Editing a nanobody against a nuclear transport factor 2 family protein

A lysine, with its long hydrocarbon stem and positively charged tip, stood on a helix at the binding site of the target, a nuclear transport factor 2 family protein from Lactobacillaceae. Nearby ran a strand bearing valine, leucine and glutamate side chains.

Target sequence: MSLEELENKQAISEVISKFSALELDVDKQSELFTPDTHIEIFMDGNKVLEANGRQEMKEKFGTLTAEKSYHMNGQQVITLESAEKAIDLHYCKATLIAKDKEGNTTITTNYIRYTDTLVKQEGKWLISNRHQEFVITDTRPFNA

Starting nanobody: EVQLVESGGGLVQAGGSLRLSCVASGIDFGNGVYAWYRQPPGNERDWVATIFDHVITHADSVKGRFTVSRDNAKNTLYLQMNSLEPEDTATYYCWDNQEKIWGQGTLVTVSS

In silico complex, binder last:
């Protein structure tokens, strides 16, 4: 692996980690995407959401709230298709604490698989396409 | 037994409106993911709209014309369809992602 390839994989890994570290800050998360990005979300193999561009991303995800969130990234495989295009496959365990409609506190654990296409623009890696699959979702009562 | 039953389909002229209902039995709708899909004759099932907690999203082809909502007191999910076009002709299904169940569908036919 060349130094350039190593540096590119490291930079991509940092973009992916930064997305999760920002938790629910969609405005800042949107800066990690190309302006014309395309996002599709799937649950149990069925598409449930689509967003085109940063503005739709902010509108559709910016109303999602929780009292607490914790995103933990897992397995990651990065394929460099060129010096300026990559595919990133990664997993994330996203845990959310929120109130249900009766005011009871719940804990939801989402096991998510992402397939991201990234492109390098002006020296920065940005997500240009995201396929986000909620593989397992588990919601339970939470008594902290 | 958990079931979803769609209703409100029928024949409507282009430019018209319909409201579809999806009534759940055996469960109550909650904060989960609920969605409408449609299957045009001879084609694959396409995503129409989703409601997830406070988040509502629609496919580009129906954005501004269709609105999804729910009434938890009636245990009912709605799809309000306005400015209908012949291309909206399909069997419409509701989906409960938590229970992994589909309804049986309701046919909407939009004539020109």
């Amino acid at each position: 692996m060349s130094l350039e390839e190593l540096e590119n994989k490291q930079a991509i890994s940092e973009v992916i980690s930064k997305f999760s570290a920002l938790e629910l800050d969609v405005d800042k998360q949107s800066e990690l995407f190309t302006p014309d990005t395309h996002i599709e979300i799937f649950m149990d193999g069925n598409k449930v959401l689509e967003a085109n561009g940063r503005q739709e991303m902010k509108e559709k995800f910016g109303t999602l709230t929780a009292e607490k969130s914790y995103h933990m990234n897992g397995q990651q495989v990065i394929t460099l298709e060129s010096a300026e295009k990559a595919i990133d496959l990664h997993y994330c365990k996203a845990t959310l604490i929120a109130k249900d409609k009766e005011g009871n506190t719940t804990i939801t654990t989402n096991y998510i698989r992402y397939t991201d296409t990234l492109v390098k623009q002006e020296g920065k890696w940005l997500i240009s396409n995201r396929h986000q699959e909620f593989v397992i979702t588990d919601t339970r009562p939470f008594n902290a | 037994e958990v079931q979803l039953v769609e209703s409100g389909g029928g024949l409507v002229q282009a430019g018209g409106s319909l409201r579809l209902s999806c009534v759940a039995s055996g469960i109550d709708f909650g904060n989960g993911v609920y969605a409408w899909y449609r299957q045009p004759p001879g084609n694959e099932r396409d995503w129409v709209a989703t409601i997830f907690d406070h988040v509502i999203t629609h496919a580009d082809s129906v954005k501004g014309r269709f609105t999804v909502s729910r009434d938890n007191a009636k245990n009912t999910l709605y799809l309000q369809m306005n400015s209908l076009e012949p291309e909206d002709t399909a069997t419409y299904y509701c989906w409960d992602n938590q229970e992994k169940i589909w309804g049986q569908g309701t046919l909407v036919t939009v004539s020109s």

All structures and effects on binding here were computed, not measured, and reflect a structure prediction model's rating of the interface. Residues are numbered sequentially along each chain, not by an antibody scheme.

In the starting model, the binder's Tyr37, Trp47 and Thr50 lay along the target strand from Asn46 to Glu50, while binder Thr57 met the helical lysine, target Lys60. The framework and all three binding loops (CDR1, CDR2 and CDR3) took part. Each variant made one edit to the parent sequence, meaning the best binder so far.

1. Changing phenylalanine 29 to serine in CDR1 was predicted to impair binding. The backbone of Phe29 had formed a hydrogen bond with target Lys101, whereas the variant could not be placed confidently on the target. Serine has the same backbone groups, so that contact did not explain the result.

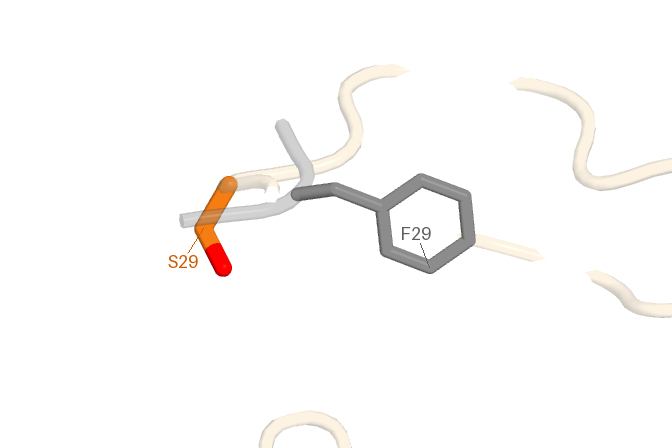
Phenylalanine 29 to serine, with the old side chain gray and the new one orange; target residues, blue in close-ups, were too distant to draw here. These views use one predicted model apiece and draw its polar contacts as dashes; the discussion ignores those that don't recur across predictions.

2. With asparagine 97 to valine in CDR3, the modelled interface deteriorated. Asn97 had rested against target Met43, and no reliable binding arrangement emerged with valine. A hydrophobic side chain usually suits methionine, but valine's branching near the backbone may have fitted this loop poorly.

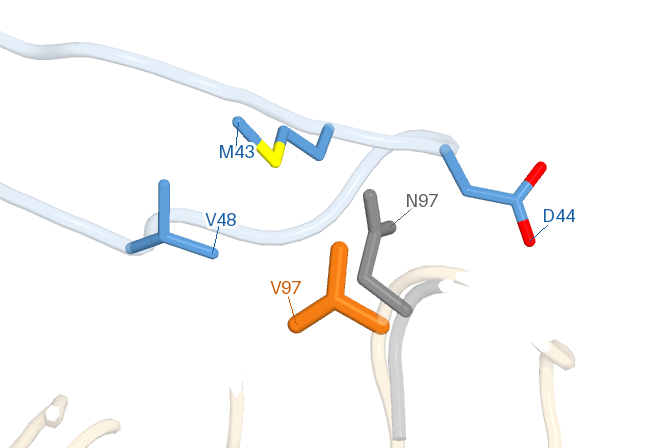
Asparagine 97 to valine, with target Met43, Asp44 and Val48.

3. The edit of asparagine 31 to aspartate in CDR1 was inferior by the score. Asn31 had only grazed target Asp100 and Lys101, and the variant's position on the target was uncertain. A negative charge here would face both an acid and a base, so attraction to the lysine was not assured.

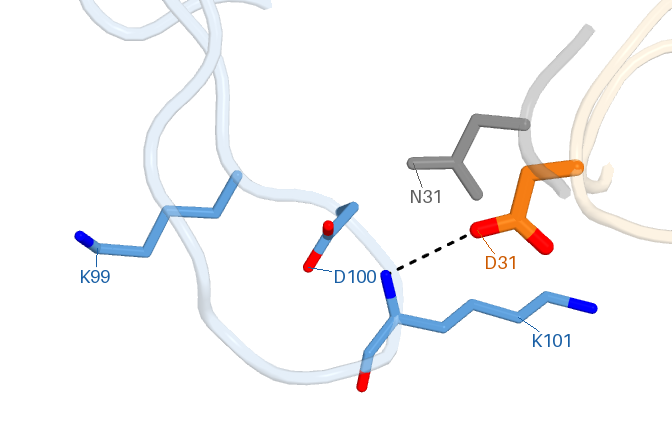
Asparagine 31 to aspartate, beside target Lys99, Asp100 and Lys101.

4. Changing asparagine 31 to histidine made the nanobody less likely to bind, by the model. The faint contact with target Asp100 and Lys101 gave way to a poorly defined complex. Since two quite different replacements both fared badly, asparagine may have helped shape the binder's own loop.

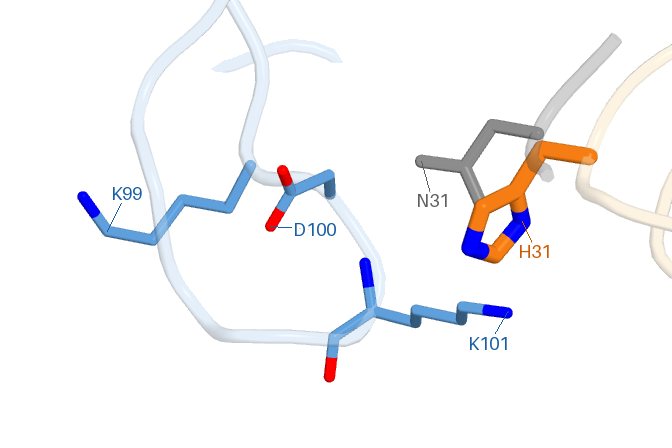
Asparagine 31 to histidine, beside target Lys99, Asp100 and Lys101.

5. In CDR2, threonine 57 to valine was predicted to diminish binding. Thr57 had lain against target Leu49 and Lys60 and hydrogen-bonded to the lysine; with valine, the model found no convincing fit. Valine has nearly the same shape but a methyl in place of the hydroxyl, which suggested that the polar interaction mattered.

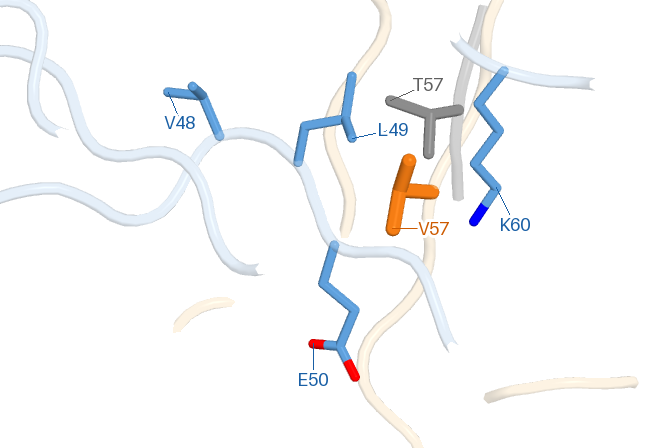
Threonine 57 to valine, with target Val48, Leu49, Glu50 and Lys60.

6. After the edit of glycine 30 to leucine in CDR1, the modelled interface deteriorated. Gly30 had brushed target Lys101, and the variant had no dependable placement. Glycine permits backbone turns that other residues resist, so leucine may have strained or crowded the loop.

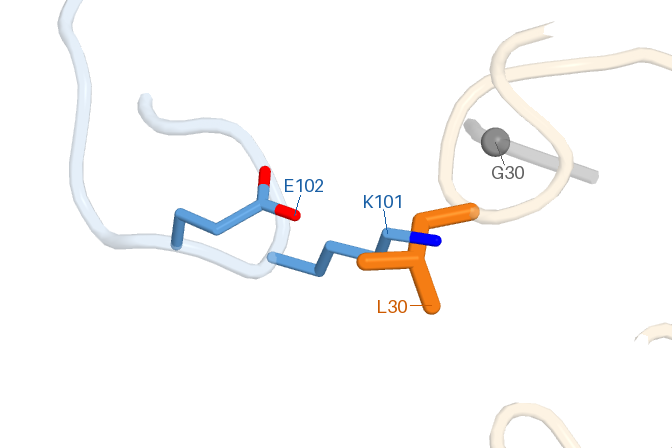
Glycine 30 to leucine, overlaid on the parent's pose, with target Lys101 and Glu102.

7. Changing histidine 58 to glutamate in CDR2 left predicted binding about the same. His58 had made marginal contact with target Lys60, and glutamate found no consistent partner. Its charge was apparently not positioned to pair with the lysine, and the edit was not kept.

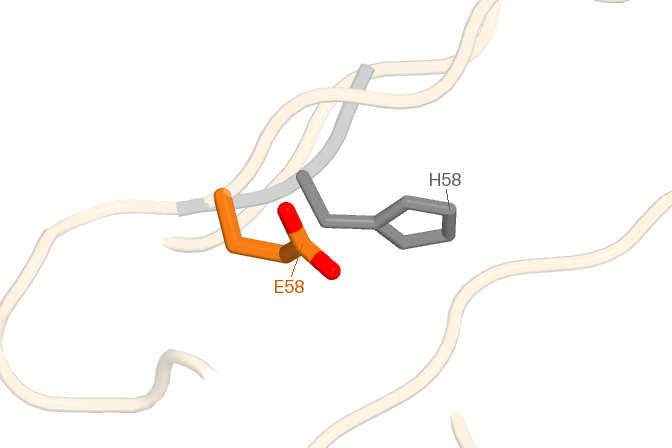
Histidine 58 to glutamate, with no target residue near enough to draw.

8. The variant carrying valine 55 to tyrosine in CDR2 was inferior by the score. Val55 had skimmed target Lys60, Thr63 and Leu64, but with tyrosine the model was unsure where the binder sat. Those light contacts offered no clear explanation. The starting nanobody remained the parent sequence.

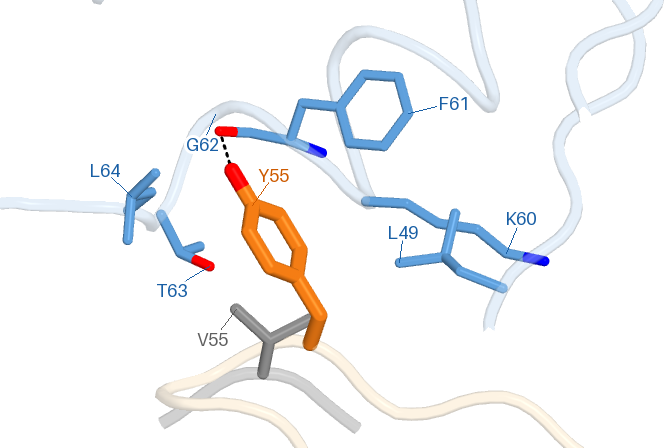
Valine 55 to tyrosine, with target Leu49 and the stretch from Lys60 to Leu64.

9. Changing threonine 57 to aspartate was predicted to boost binding greatly. Asp57 still lay against target Leu49 and Lys60, but the hydrogen bond to the lysine became a salt bridge, a pairing of opposite charges. It also gained a hydrogen bond to the backbone of target Glu50, and so plausibly anchored CDR2 to both helix and strand. This variant became the parent sequence.

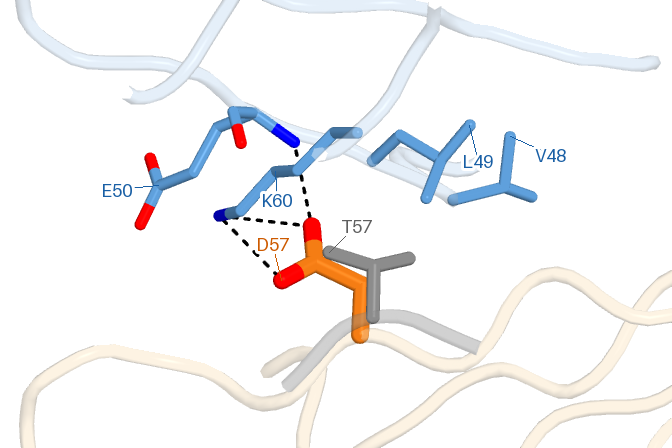
Threonine 57 to aspartate, with target Val48, Leu49, Glu50 and Lys60.

10. With histidine 54 to leucine in CDR2, the nanobody was about as likely to bind, by the model. His54 had leaned on target Thr63 in the new parent sequence, while leucine held no lasting contact. That interaction seemed dispensable, and the edit was set aside.

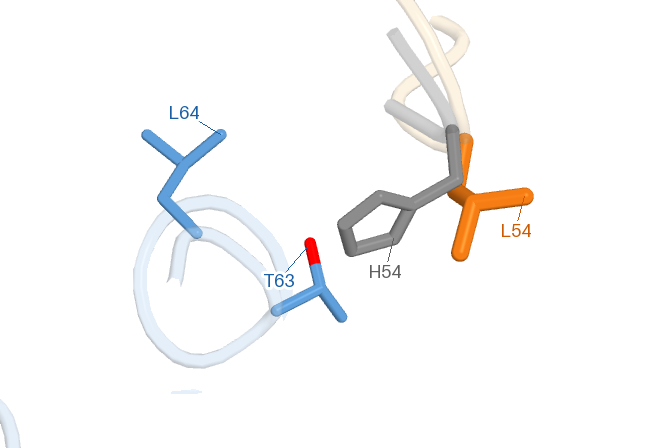
Histidine 54 to leucine, near target Thr63 and Leu64.

11. Editing phenylalanine 52 to arginine in CDR2 was predicted to impair binding. The ring had sat against target Leu49, whereas arginine scarcely reached target Leu49 and Leu64. Binder Lys100 gained a salt bridge with target Asp44, but binder Asn31 and His54 lost their respective contacts with target Asp100 and Thr63. The leucines probably suited a nonpolar ring better than a flexible, charged chain.

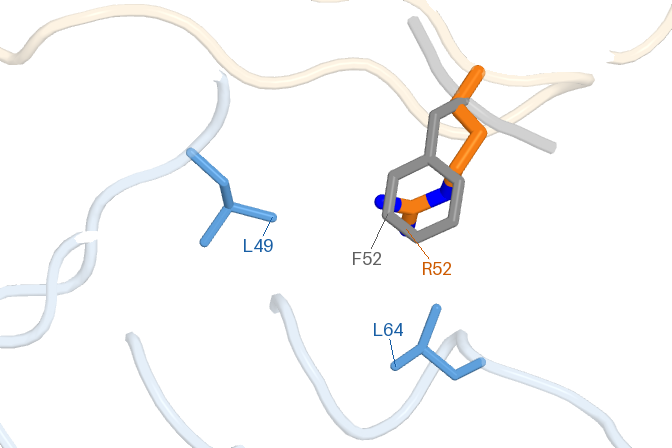
Phenylalanine 52 to arginine, with target Leu49 and Leu64.

12. On changing aspartate 57 to asparagine, the modelled interface deteriorated sharply. Asp57 had linked target Lys60 with the backbone of target Glu50, and asparagine yielded no trustworthy complex. The two side chains are almost equal in size, but asparagine is neutral. Together with the threonine and valine results, this pointed to negative charge as aspartate's advantage.

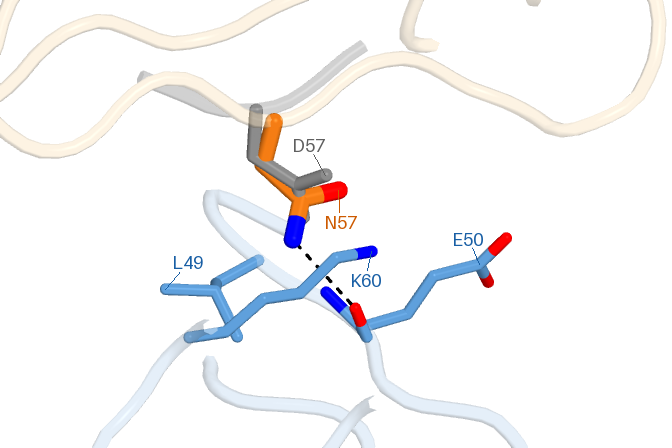
Aspartate 57 to asparagine, with target Leu49, Glu50 and Lys60.

13. The edit of threonine 50 to arginine in CDR2 made the nanobody far less likely to bind, by the model. Thr50 had nestled against target Val48 and hydrogen-bonded to its backbone; the variant could not be positioned reliably. Arginine was probably too long for such a close approach to the strand.

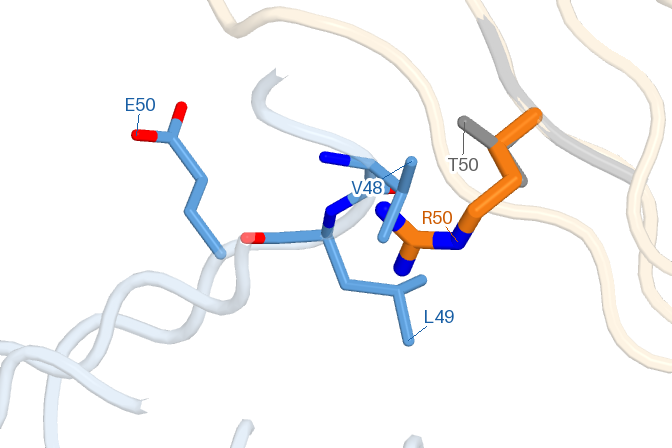
Threonine 50 to arginine, overlaid on the parent's pose, with target Val48, Leu49 and Glu50.

14. Changing phenylalanine 29 to arginine made little difference by the score. The backbone hydrogen bond to target Lys101 gave way to a glancing contact with target Glu102, and binder Asn31 came away from target Asp100. The ring thus seemed unnecessary in this parent sequence, though Phe29 was retained. The contrast with serine could have reflected either the side chain or the arrival of binder Asp57.

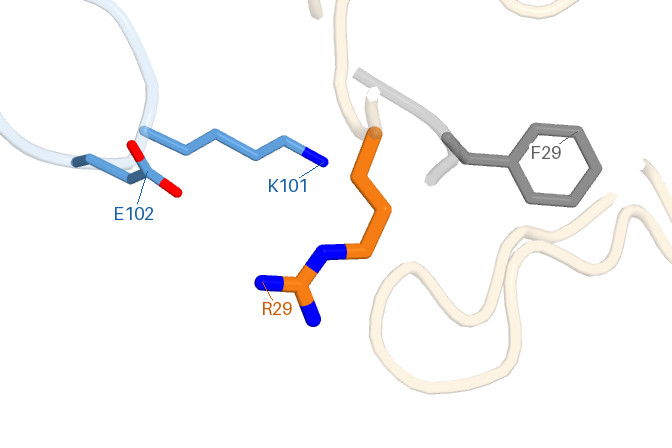
Phenylalanine 29 to arginine, near target Lys101 and Glu102.

15. In CDR3, lysine 100 to glutamine left predicted binding essentially unchanged. Both side chains rested on target Asp44, suggesting that positive charge added little there. Binder Trp95 gained contact with target Val48, while binder Asn31 lost its contact with target Asp100. The edit was not carried forward.

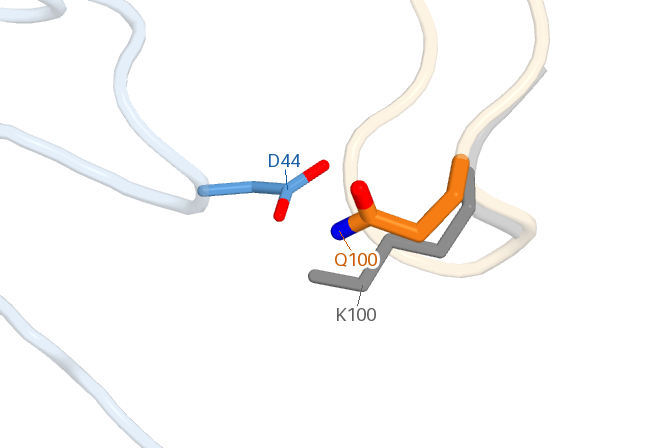
Lysine 100 to glutamine, beside target Asp44.

16. Valine 55 to tyrosine, now made in the parent sequence containing Asp57, was about level by the score. Valine had lightly touched target Leu49, Lys60, Thr63 and Leu64; tyrosine grazed only Thr63 and Leu64. Binder Asn31 and His54 also ceased to rest on target Asp100 and Thr63, respectively. The edit was not kept, but comparison with variant 8 showed that an outcome could depend on the surrounding sequence.

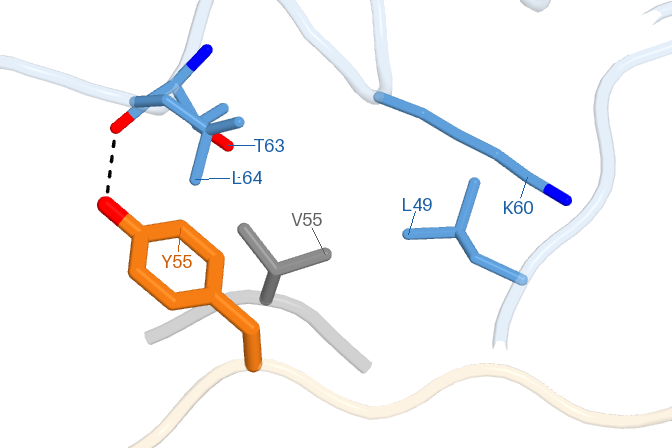
Valine 55 to tyrosine, with target Leu49, Lys60, Thr63 and Leu64.

17. Changing valine 55 to leucine was predicted to improve binding. Where valine had only skimmed the surface, Leu55 settled against target Leu49 and Lys60. One extra carbon probably let it reach the leucine and the lysine's hydrocarbon stem, a fit that tyrosine's rigid ring had not achieved. The edit was kept.

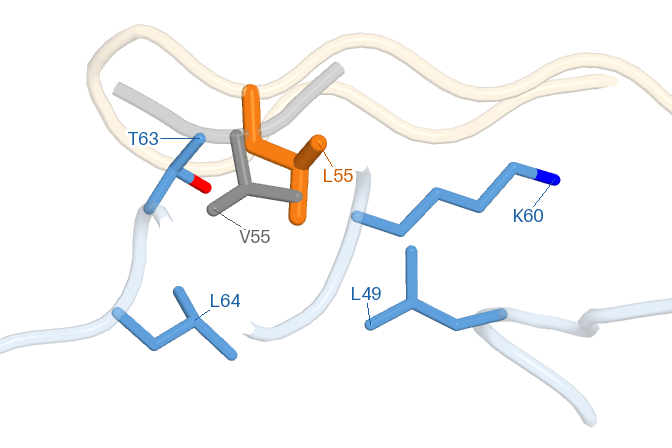
Valine 55 to leucine, with target Leu49, Lys60, Thr63 and Leu64.

The best design was variant 17, which combined threonine 57 to aspartate with valine 55 to leucine. It was far superior to the starting nanobody by the score, although confidence in its predicted interface was only moderate.

Final sequence: EVQLVESGGGLVQAGGSLRLSCVASGIDFGNGVYAWYRQPPGNERDWVATIFDHLIDHADSVKGRFTVSRDNAKNTLYLQMNSLEPEDTATYYCWDNQEKIWGQGTLVTVSS

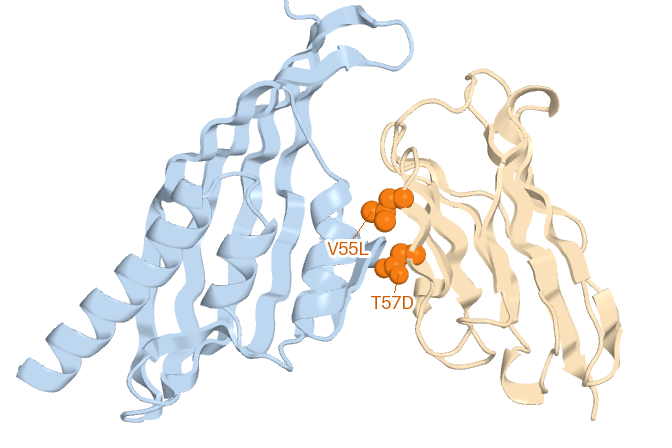
The whole final complex, with the target pale blue, the binder pale orange and the binder's Leu55 and Asp57 side chains as orange spheres.

The predictions favored, above all, a binder whose CDR2 engaged target Leu49 and Lys60 together. Binder position 57 did best with aspartate, which paired with the lysine and bonded to the backbone of target Glu50, and position 55 with leucine, a nonpolar side chain long enough to reach the same patch. Compact threonine at binder position 50 and aromatic phenylalanine at 52 were each preferred to arginine. In the final model, binder Phe52 lay against target Leu64, and binder His54 hydrogen-bonded to the backbone of target Thr63.

Around this center, the binder's aromatic framework residues Tyr37, Trp47 and Trp102 covered the target strand from Asn46 to Glu50, and binder Val33 met target Met43 and Val48. These positions were never edited, so their preferences remained untested.

The predictions argued against neutral replacements for binder Asp57, arginine at 50 or 52, and valine at 97. In CDR1, serine at 29, leucine at 30 and aspartate or histidine at 31 were disfavored, at least in the starting nanobody. The edits tried at binder positions 54, 58 and 100 mattered little. Added charge or bulk was predicted to help only where it met a complementary part of the target at close range.